# Antibody mutations at the interface with an archaeal DUF2769 protein

The target was a small, cysteine-rich DUF2769 domain-containing protein from Archaea; the sequence used may represent one domain of it. Its site combined short helical stretches with proline-containing loops, and the binder was an antibody Fv.

Target sequence: MPVDDTKENLAICMNYCGTCPSLPYPPQPMLFCARGKSPEIIVKKGCKCPACLVYARYKLKDLYFCDIGKAP

Starting Fv: VH: EVQLLESGGGLVQPGGSLRLSCAASGFTVSSYFMNWVRQAPGKGLEWVSSILPVGDYTYYADSVKGRFTISRDNSKNTLYLQMNSLRAEDTAVYYCAGDVGNKGMAVWGQGTTVTVSS VL: DIQMTQSPSSLSASVGDRVTITCRSSQRIYKYLNWYQQKPGKAPKLLIFVADDLQSGVPSRFRGSGSETDFTLTISGLQPEDSATYYCQQHLIFPWTFGGGTKVEIK

Folding the sequences together gives this model.
Amino acid sequence: MPVDDTKENLAICMNYCGTCPSLPYPPQPMLFCARGKSPEIIVKKGCKCPACLVYARYKLKDLYFCDIGKAP
Amino acid sequence: EVQLLESGGGLVQPGGSLRLSCAASGFTVSSYFMNWVRQAPGKGLEWVSSILPVGDYTYYADSVKGRFTISRDNSKNTLYLQMNSLRAEDTAVYYCAGDVGNKGMAVWGQGTTVTVSS
Amino acid sequence: DIQMTQSPSSLSASVGDRVTITCRSSQRIYKYLNWYQQKPGKAPKLLIFVADDLQSGVPSRFRGSGSETDFTLTISGLQPEDSATYYCQQHLIFPWTFGGGTKVEIK
Repeated sequence: MPVDDTKENLAICMNYCGTCPSLPYPPQPMLFCARGKSPEIIVKKGCKCPACLVYARYKLKDLYFCDIGKAP
Repeated sequence: EVQLLESGGGLVQPGGSLRLSCAASGFTVSSYFMNWVRQAPGKGLEWVSSILPVGDYTYYADSVKGRFTISRDNSKNTLYLQMNSLRAEDTAVYYCAGDVGNKGMAVWGQGTTVTVSS
Repeated sequence: DIQMTQSPSSLSASVGDRVTITCRSSQRIYKYLNWYQQKPGKAPKLLIFVADDLQSGVPSRFRGSGSETDFTLTISGLQPEDSATYYCQQHLIFPWTFGGGTKVEIK
């Protein structure tokens, strides 16, 4: 389910992806499941998506949207 | 070499204010998730506040919300904690700590002591 | 808030012993659990992150394990310099919360 790019969803994202050990630097665009993947190579050290309220709300099933891009 | 150095602690009366500083060297405070953690005498660690590198998002423990403000000055490479309306239970050693790569607080200062007493 | 319950609160062991410290969270935190060591008068030191990843420069006698709600820190072959207080910390979501600490003393 496509994720809405909203301030509320971004604020939720900051508490999960924003503190994720796999978050790339620089971290833009953030809210990767709505905005698209990072241009950086992702070093996978775990994914907080299964705990994320946005993930649950939009019934997402993939991991590492920072690496794979927008949720379909 | 990465170092954090806290200053600004001291003795203050209840209701008073203090500003703590944390000067960083060997890394850029605006690039990392920065934290204040305190430890009351003989007690465990208590998280106080954090500032994220992205969008100036700030977080506070319930015990300090509305009284404490975390901030940073990128030109001075310094983290701050403005503490207002201080209470006896705020008496502690205050540490600043940097979370490198979002893996945990890997870099700590030596702490600065705040004593709130009449 | 996620409560972290750490046990024991203290223990006494001999050099060379295997020491195990446990930490339990009040809700699921996956593997987002850190361990810190603190010696008297010093700042805490990160030992382990993401439950079982060893921080650079930390001796291999330290090992973390667990996931979800139940976590352990094991020191295999206790050394005199390991006398300290150990804290777990959940790293899933703000507010960060620490366990109450485990004081390890050498007999």

Residues were numbered sequentially along each chain. The prefixes H: and L: mark the antibody's heavy and light chains, and unprefixed residues belong to the target. All structures and outcomes were computed, with nothing measured in a laboratory.

In the starting model, CDR-H2 covered A11, M14 and P27, while CDR-H3 met the G18–P21 segment. The light chain contacted N15, Y16, T19, P21 and the stretch from C47 to A51. Each trial was compared with the baseline, meaning the best design up to that point.

## CDR-H3 and the aromatic contacts

The first trial introduced H:G101D in CDR-H3, where the glycine had only grazed C20 and P21. Predicted binding deteriorated relative to the baseline. The aspartate remained marginally in contact with P21, and L:V50 lost its packing against that proline. A carboxylate with no evident partner was probably unfavorable beside this nonpolar ring.

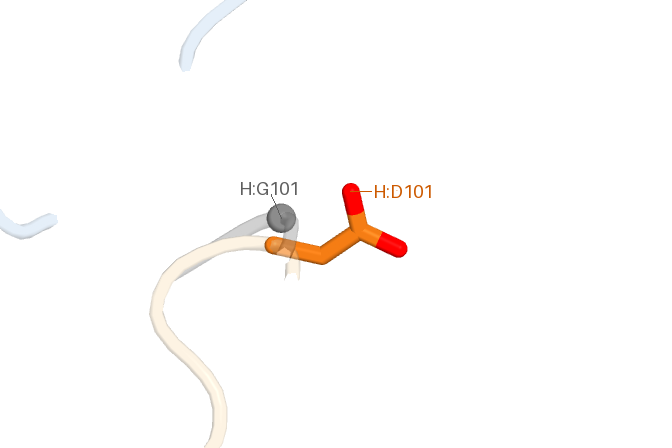
H:G101D, with no target residue near enough to be drawn; close-ups show old side chains in gray, new ones in orange and target residues in blue. Here and below, any dashes link polar atoms that lie close in one sampled model; only those that persist from model to model count as bonds in the text.

The second trial combined L:Y32L/L:I93R/L:W96Y. L:Y32 had rested against P21 and K48 and hydrogen-bonded to the C47 backbone, L:I93 had contacted N15 and Y16, and L:W96 had covered T19. Together, these mutations were predicted to impair binding. L:L32 retained the packing without the hydrogen bond, L:R93 kept only Y16, and L:Y96 just brushed T19 and K48. Contact thinned at every mutated position, so the loss could not be assigned to any one.

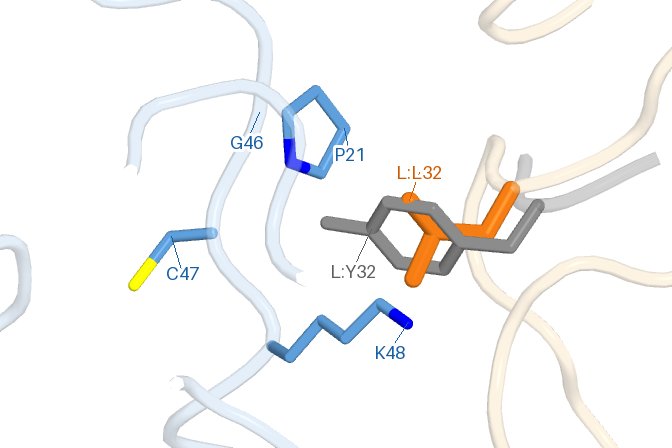
L:Y32L beside target residues P21, G46, C47 and K48.

H:Y57D replaced a CDR-H2 tyrosine that lay against A11 and M14. Binding was expected to decrease sharply, and the variant could not be placed reliably on the target. No new contacts could therefore be read, but a short, charged side chain was presumably a poor substitute for a broad ring over alanine and methionine.

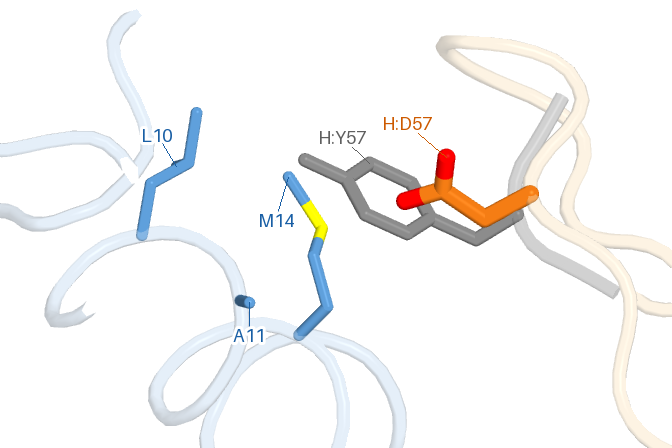
H:Y57D laid onto the earlier design's pose, with L10, A11 and M14.

The next trial tested H:N102F/L:Y32W/L:F94L. H:N102 had hydrogen-bonded to the backbone of G18 and C20 while contacting T19 and C20. L:Y32 had engaged P21, C47 and K48, and L:F94 had lain against N15 and T19, with a backbone hydrogen bond to N15. The computed result was much weaker binding, with no dependable pose. Phenylalanine cannot reproduce the hydrogen bonds of an asparagine amide, although the larger ring at L:32 or the smaller side chain at L:94 could also have contributed.

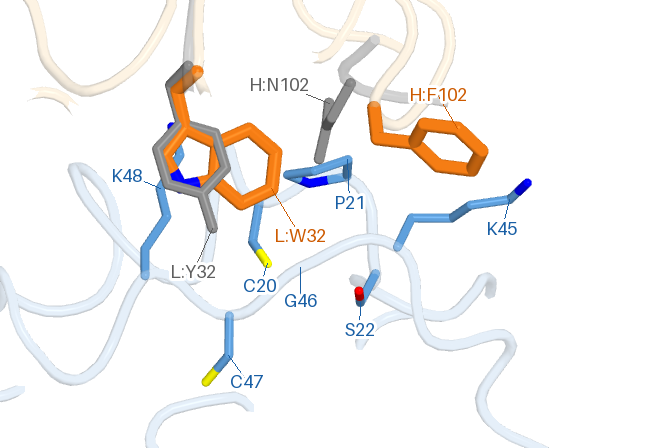
H:N102F/L:Y32W laid onto the earlier design's pose, near C20–S22 and K45–K48.

## CDR-L3 and the surrounding loops

L:L92Y enlarged a CDR-L3 leucine that contacted A51 and formed a backbone hydrogen bond to K48. The mutation appeared to leave predicted affinity lower. The tyrosine preserved both interactions and L:Y32 gained a hydrogen bond to the K48 backbone, but L:I93 lost contact with N15. The bulkier ring may have shifted the loop, although these small changes did not clearly explain the decline.

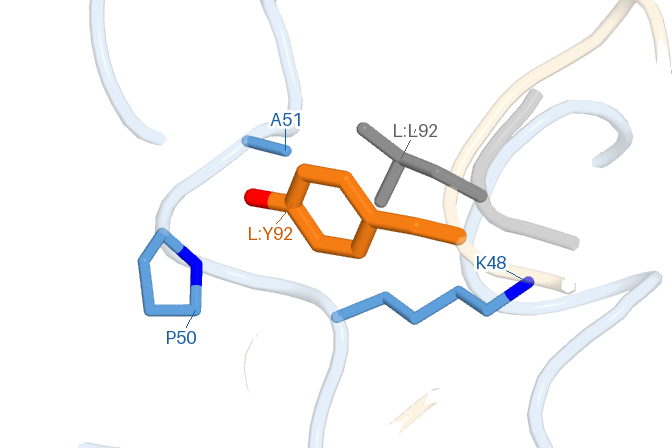
L:L92Y beside K48, P50 and A51.

H:N102Y/H:K103Y/L:I93L altered the asparagine bonded to G18 and C20, a lysine at the fringe of P21, and the isoleucine against N15 and Y16. Relative to the baseline, modelled binding deteriorated severely, and the position of the Fv became uncertain. This was another aromatic replacement of H:N102, consistent with a need for a compact polar group there, but the accompanying mutations prevented a firm attribution.

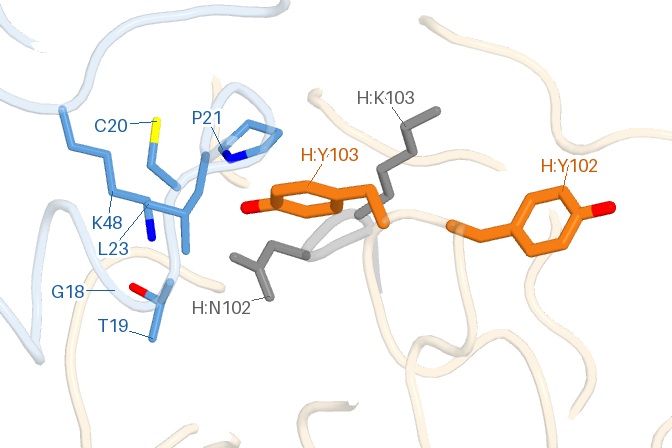
H:N102Y/H:K103Y laid onto the earlier design's pose, with G18–P21, L23 and K48.

The following trial introduced L:Y30D/L:V50A/L:L92D. L:Y30 had covered P50 and A51 and hydrogen-bonded to the P50 backbone, L:V50 had touched P21, and L:L92 had met K48 and A51. The combination was predicted to impair binding greatly and yielded no trustworthy arrangement of the complex. Every substitution removed nonpolar surface, and the aspartates probably added a desolvation cost near P50 and A51.

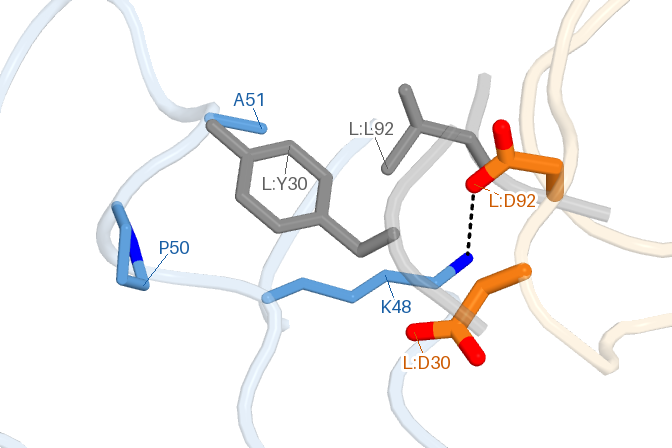
L:L92D/L:Y30D near K48, P50 and A51.

L:L92K changed only the leucine adjoining K48 and A51. Binding was expected to fall far below the baseline, and the model did not settle on a reliable pose. A charged group may have been poorly accommodated beside A51, with repulsion from K48 a possible further penalty.

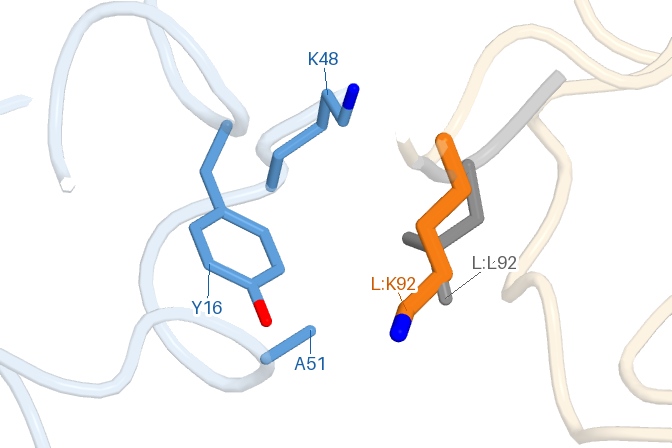
L:L92K with Y16, K48 and A51.

L:L92D placed the opposite charge at the same position, next to K48 and A51. The prediction was for greatly weakened binding. The backbone hydrogen bond to K48 survived, but no salt bridge formed. Neither this residue nor L:Y30 still packed against A51, and L:I93 lost its packing with N15 and Y16. This mutation alone could thus have accounted for the decline of the preceding triple mutant. Since tyrosine, lysine and aspartate all fared worse than leucine, the position seemed to prefer a medium-sized aliphatic side chain. None of the mutations so far was retained.

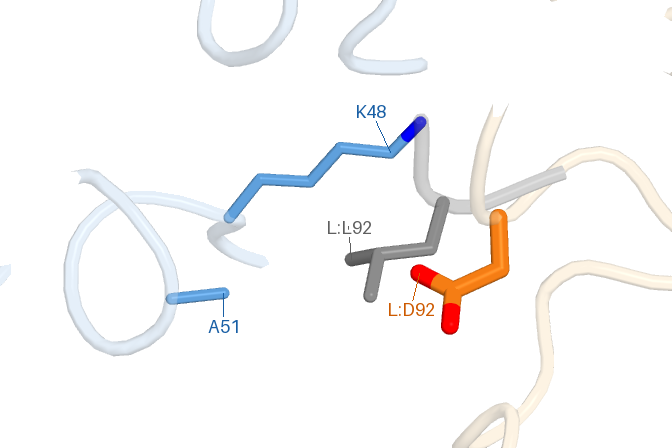
L:L92D beside K48 and A51.

L:I93Q replaced the neighboring isoleucine, which had contacted N15 and Y16. This appeared to leave predicted affinity higher, and the variant became the baseline. The glutamine gave up N15 but both lay against Y16 and hydrogen-bonded to it. Elsewhere, H:K103 came close to the like-charged K45. The gain plausibly arose because glutamine's methylenes maintained packing while its neutral amide added a polar interaction.

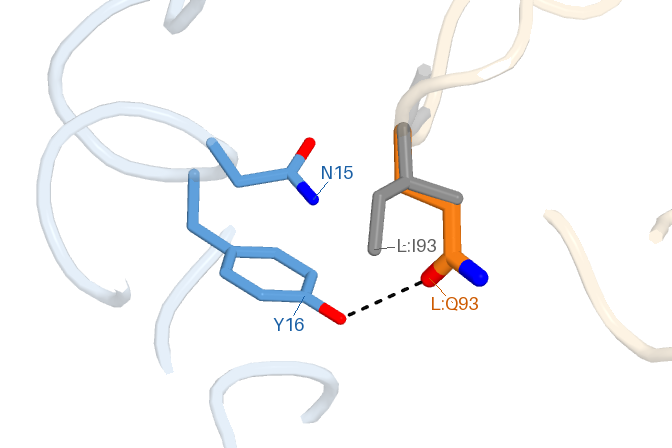
L:I93Q beside N15 and Y16.

## The heavy-chain face

H:Y57I/H:N102R/L:Q93S changed the tyrosine over A11 and M14, the asparagine bonded to G18 and C20, and the glutamine bonded to Y16. Predicted binding deteriorated greatly, and the baseline was kept. H:I57 reached only M14, H:R102 lay against P21 and L23 without the backbone hydrogen bonds, and L:S93 touched Y16 without bonding to it. These losses probably outweighed the separation of H:K103 from K45, though their individual costs were unresolved.

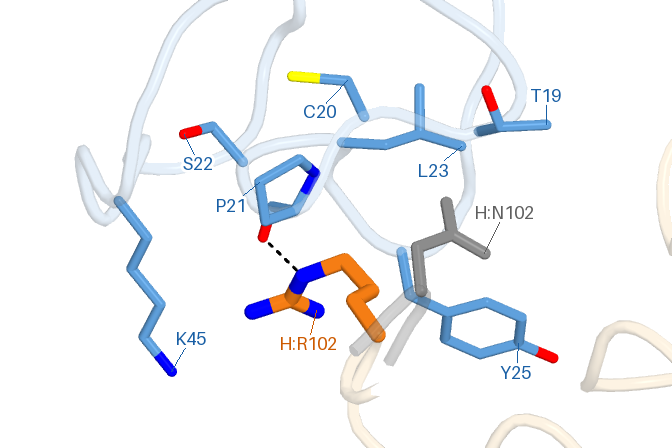
H:N102R with T19–L23, Y25 and K45.

H:V54D altered a CDR-H2 valine that contacted M14 and P27. The mutation was predicted to impair binding and was not kept. The aspartate retained P27 and hydrogen-bonded to Q28, and H:K103 was no longer near K45, but the M14 contact disappeared. As at H:57, nonpolar coverage of the methionine seemed to matter, and a new hydrogen bond did not compensate.

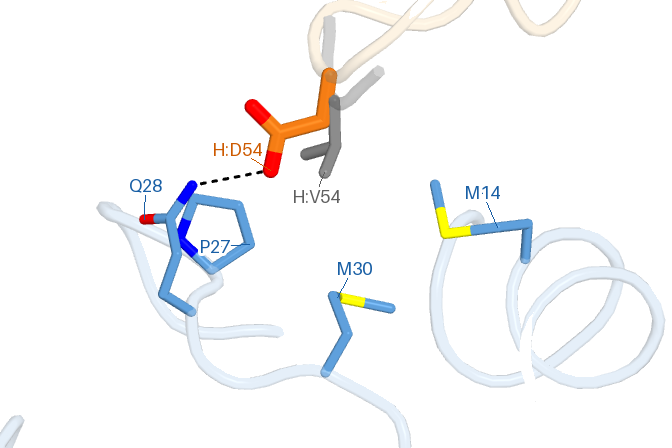
H:V54D among M14, P27, Q28 and M30.

H:F33N replaced a CDR-H1 phenylalanine that rested on T19. Binding was expected to increase, and the mutation joined L:I93Q in the baseline. The asparagine made only slight contact with G18 and T19. Elsewhere, L:D53 formed a salt bridge with K45, and H:K103 no longer approached that lysine. Removing the ring may have let the Fv settle into a better electrostatic arrangement; the local contacts alone did not explain the gain.

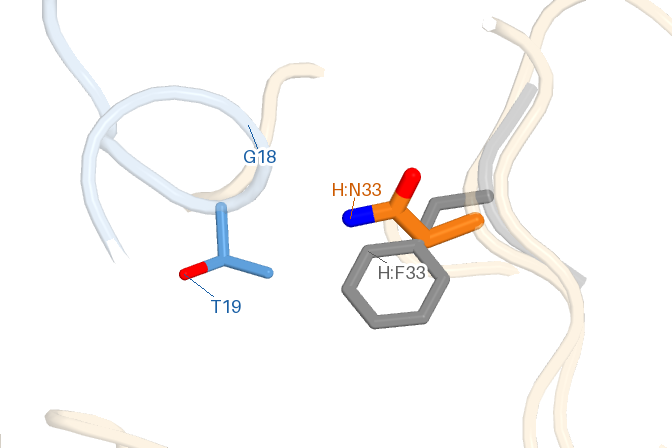
H:F33N near G18 and T19.

## CDR-L1 and CDR-H3

L:Y30L replaced a tyrosine that, in this baseline, lay against P50 and A51 without its earlier hydrogen bond. Computed binding was essentially unchanged, so the baseline stood. Leucine kept both contacts, suggesting that nonpolar packing sufficed here. The L:D53 salt bridge was lost and H:K103 returned to the vicinity of K45 without a clear penalty, which cautioned against crediting those charges for the previous gain.

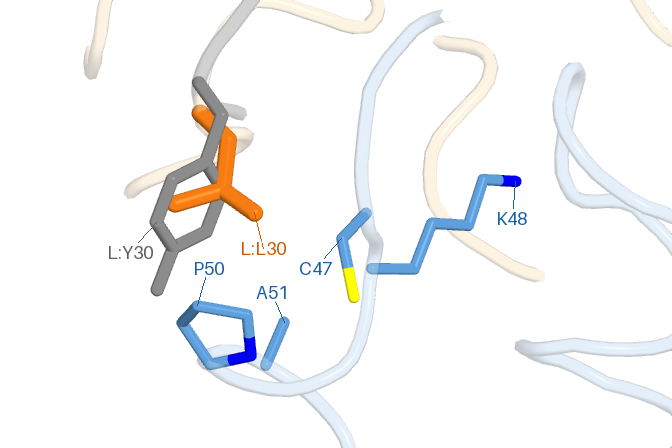
L:Y30L with C47, K48, P50 and A51.

H:G101F/L:Y30L/L:Y32F changed the glycine at the edge of C20 and P21, the tyrosine over P50 and A51, and the tyrosine engaging P21, C47 and K48. The combination appeared to leave predicted affinity higher, and all three mutations were retained. H:F101 reached Y25, while L:L30 kept P50 but not A51. L:F32 lost the hydrogen bond to C47 yet fitted against P21, G46, C47 and K48. Because L:Y30L alone had been neutral, the added packing of one or both phenylalanines was the likelier explanation, although neither was tested separately.

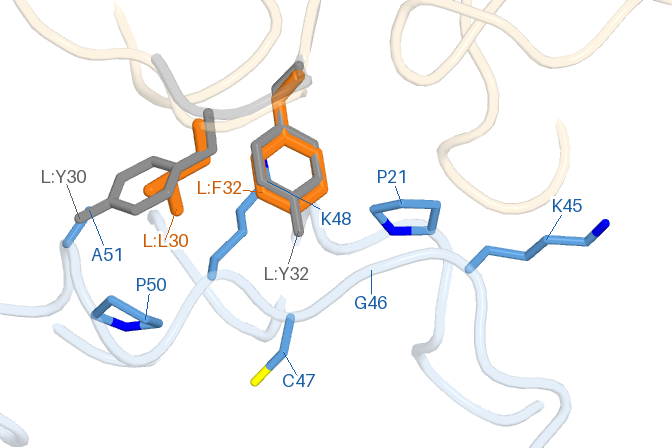
L:Y32F/L:Y30L with P21, K45–K48, P50 and A51.

## The resulting complex

The best design carried H:F33N/H:G101F/L:Y30L/L:Y32F/L:I93Q and was predicted to bind far better than the starting Fv. Its interface was modelled with confidence and included the L:D53–K45 salt bridge and an additional hydrogen bond from H:N102 to Y25.

Final Fv: VH: EVQLLESGGGLVQPGGSLRLSCAASGFTVSSYNMNWVRQAPGKGLEWVSSILPVGDYTYYADSVKGRFTISRDNSKNTLYLQMNSLRAEDTAVYYCAGDVFNKGMAVWGQGTTVTVSS VL: DIQMTQSPSSLSASVGDRVTITCRSSQRILKFLNWYQQKPGKAPKLLIFVADDLQSGVPSRFRGSGSETDFTLTISGLQPEDSATYYCQQHLQFPWTFGGGTKVEIK

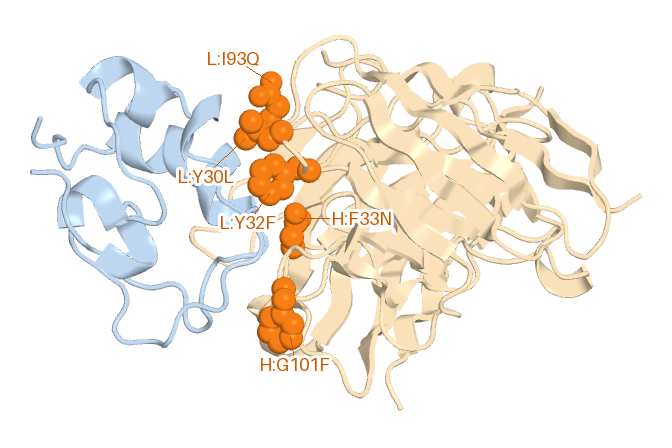
The whole final complex, with the target in pale blue, the binder in pale orange and side chains that differ from the start as orange spheres.

## What the target asks of a binder

The predictions favored nonpolar coverage of A11, M14 and P27 by H:L52, H:V54 and H:Y57, and a medium-sized aliphatic residue at L:92 against A51. Either leucine or tyrosine served at L:30. L:F94 and L:W96 covered T19, while a smaller asparagine was preferred to phenylalanine at H:33. Phenylalanines at H:101 and L:32, facing Y25 and the P21/G46–K48 surface respectively, were supported only in combination.

The favored polar contacts were the neutral amides of L:Q93 at Y16 and H:N102 at the G18/C20 backbone, alongside CDR-L3 backbone hydrogen bonds to N15 and K48. Every variant replacing H:N102 with a larger residue fared much worse, though each carried other mutations. The predictions argued most clearly against aspartate at H:54, H:57 or H:101, and against either charge or a bulky tyrosine at L:92.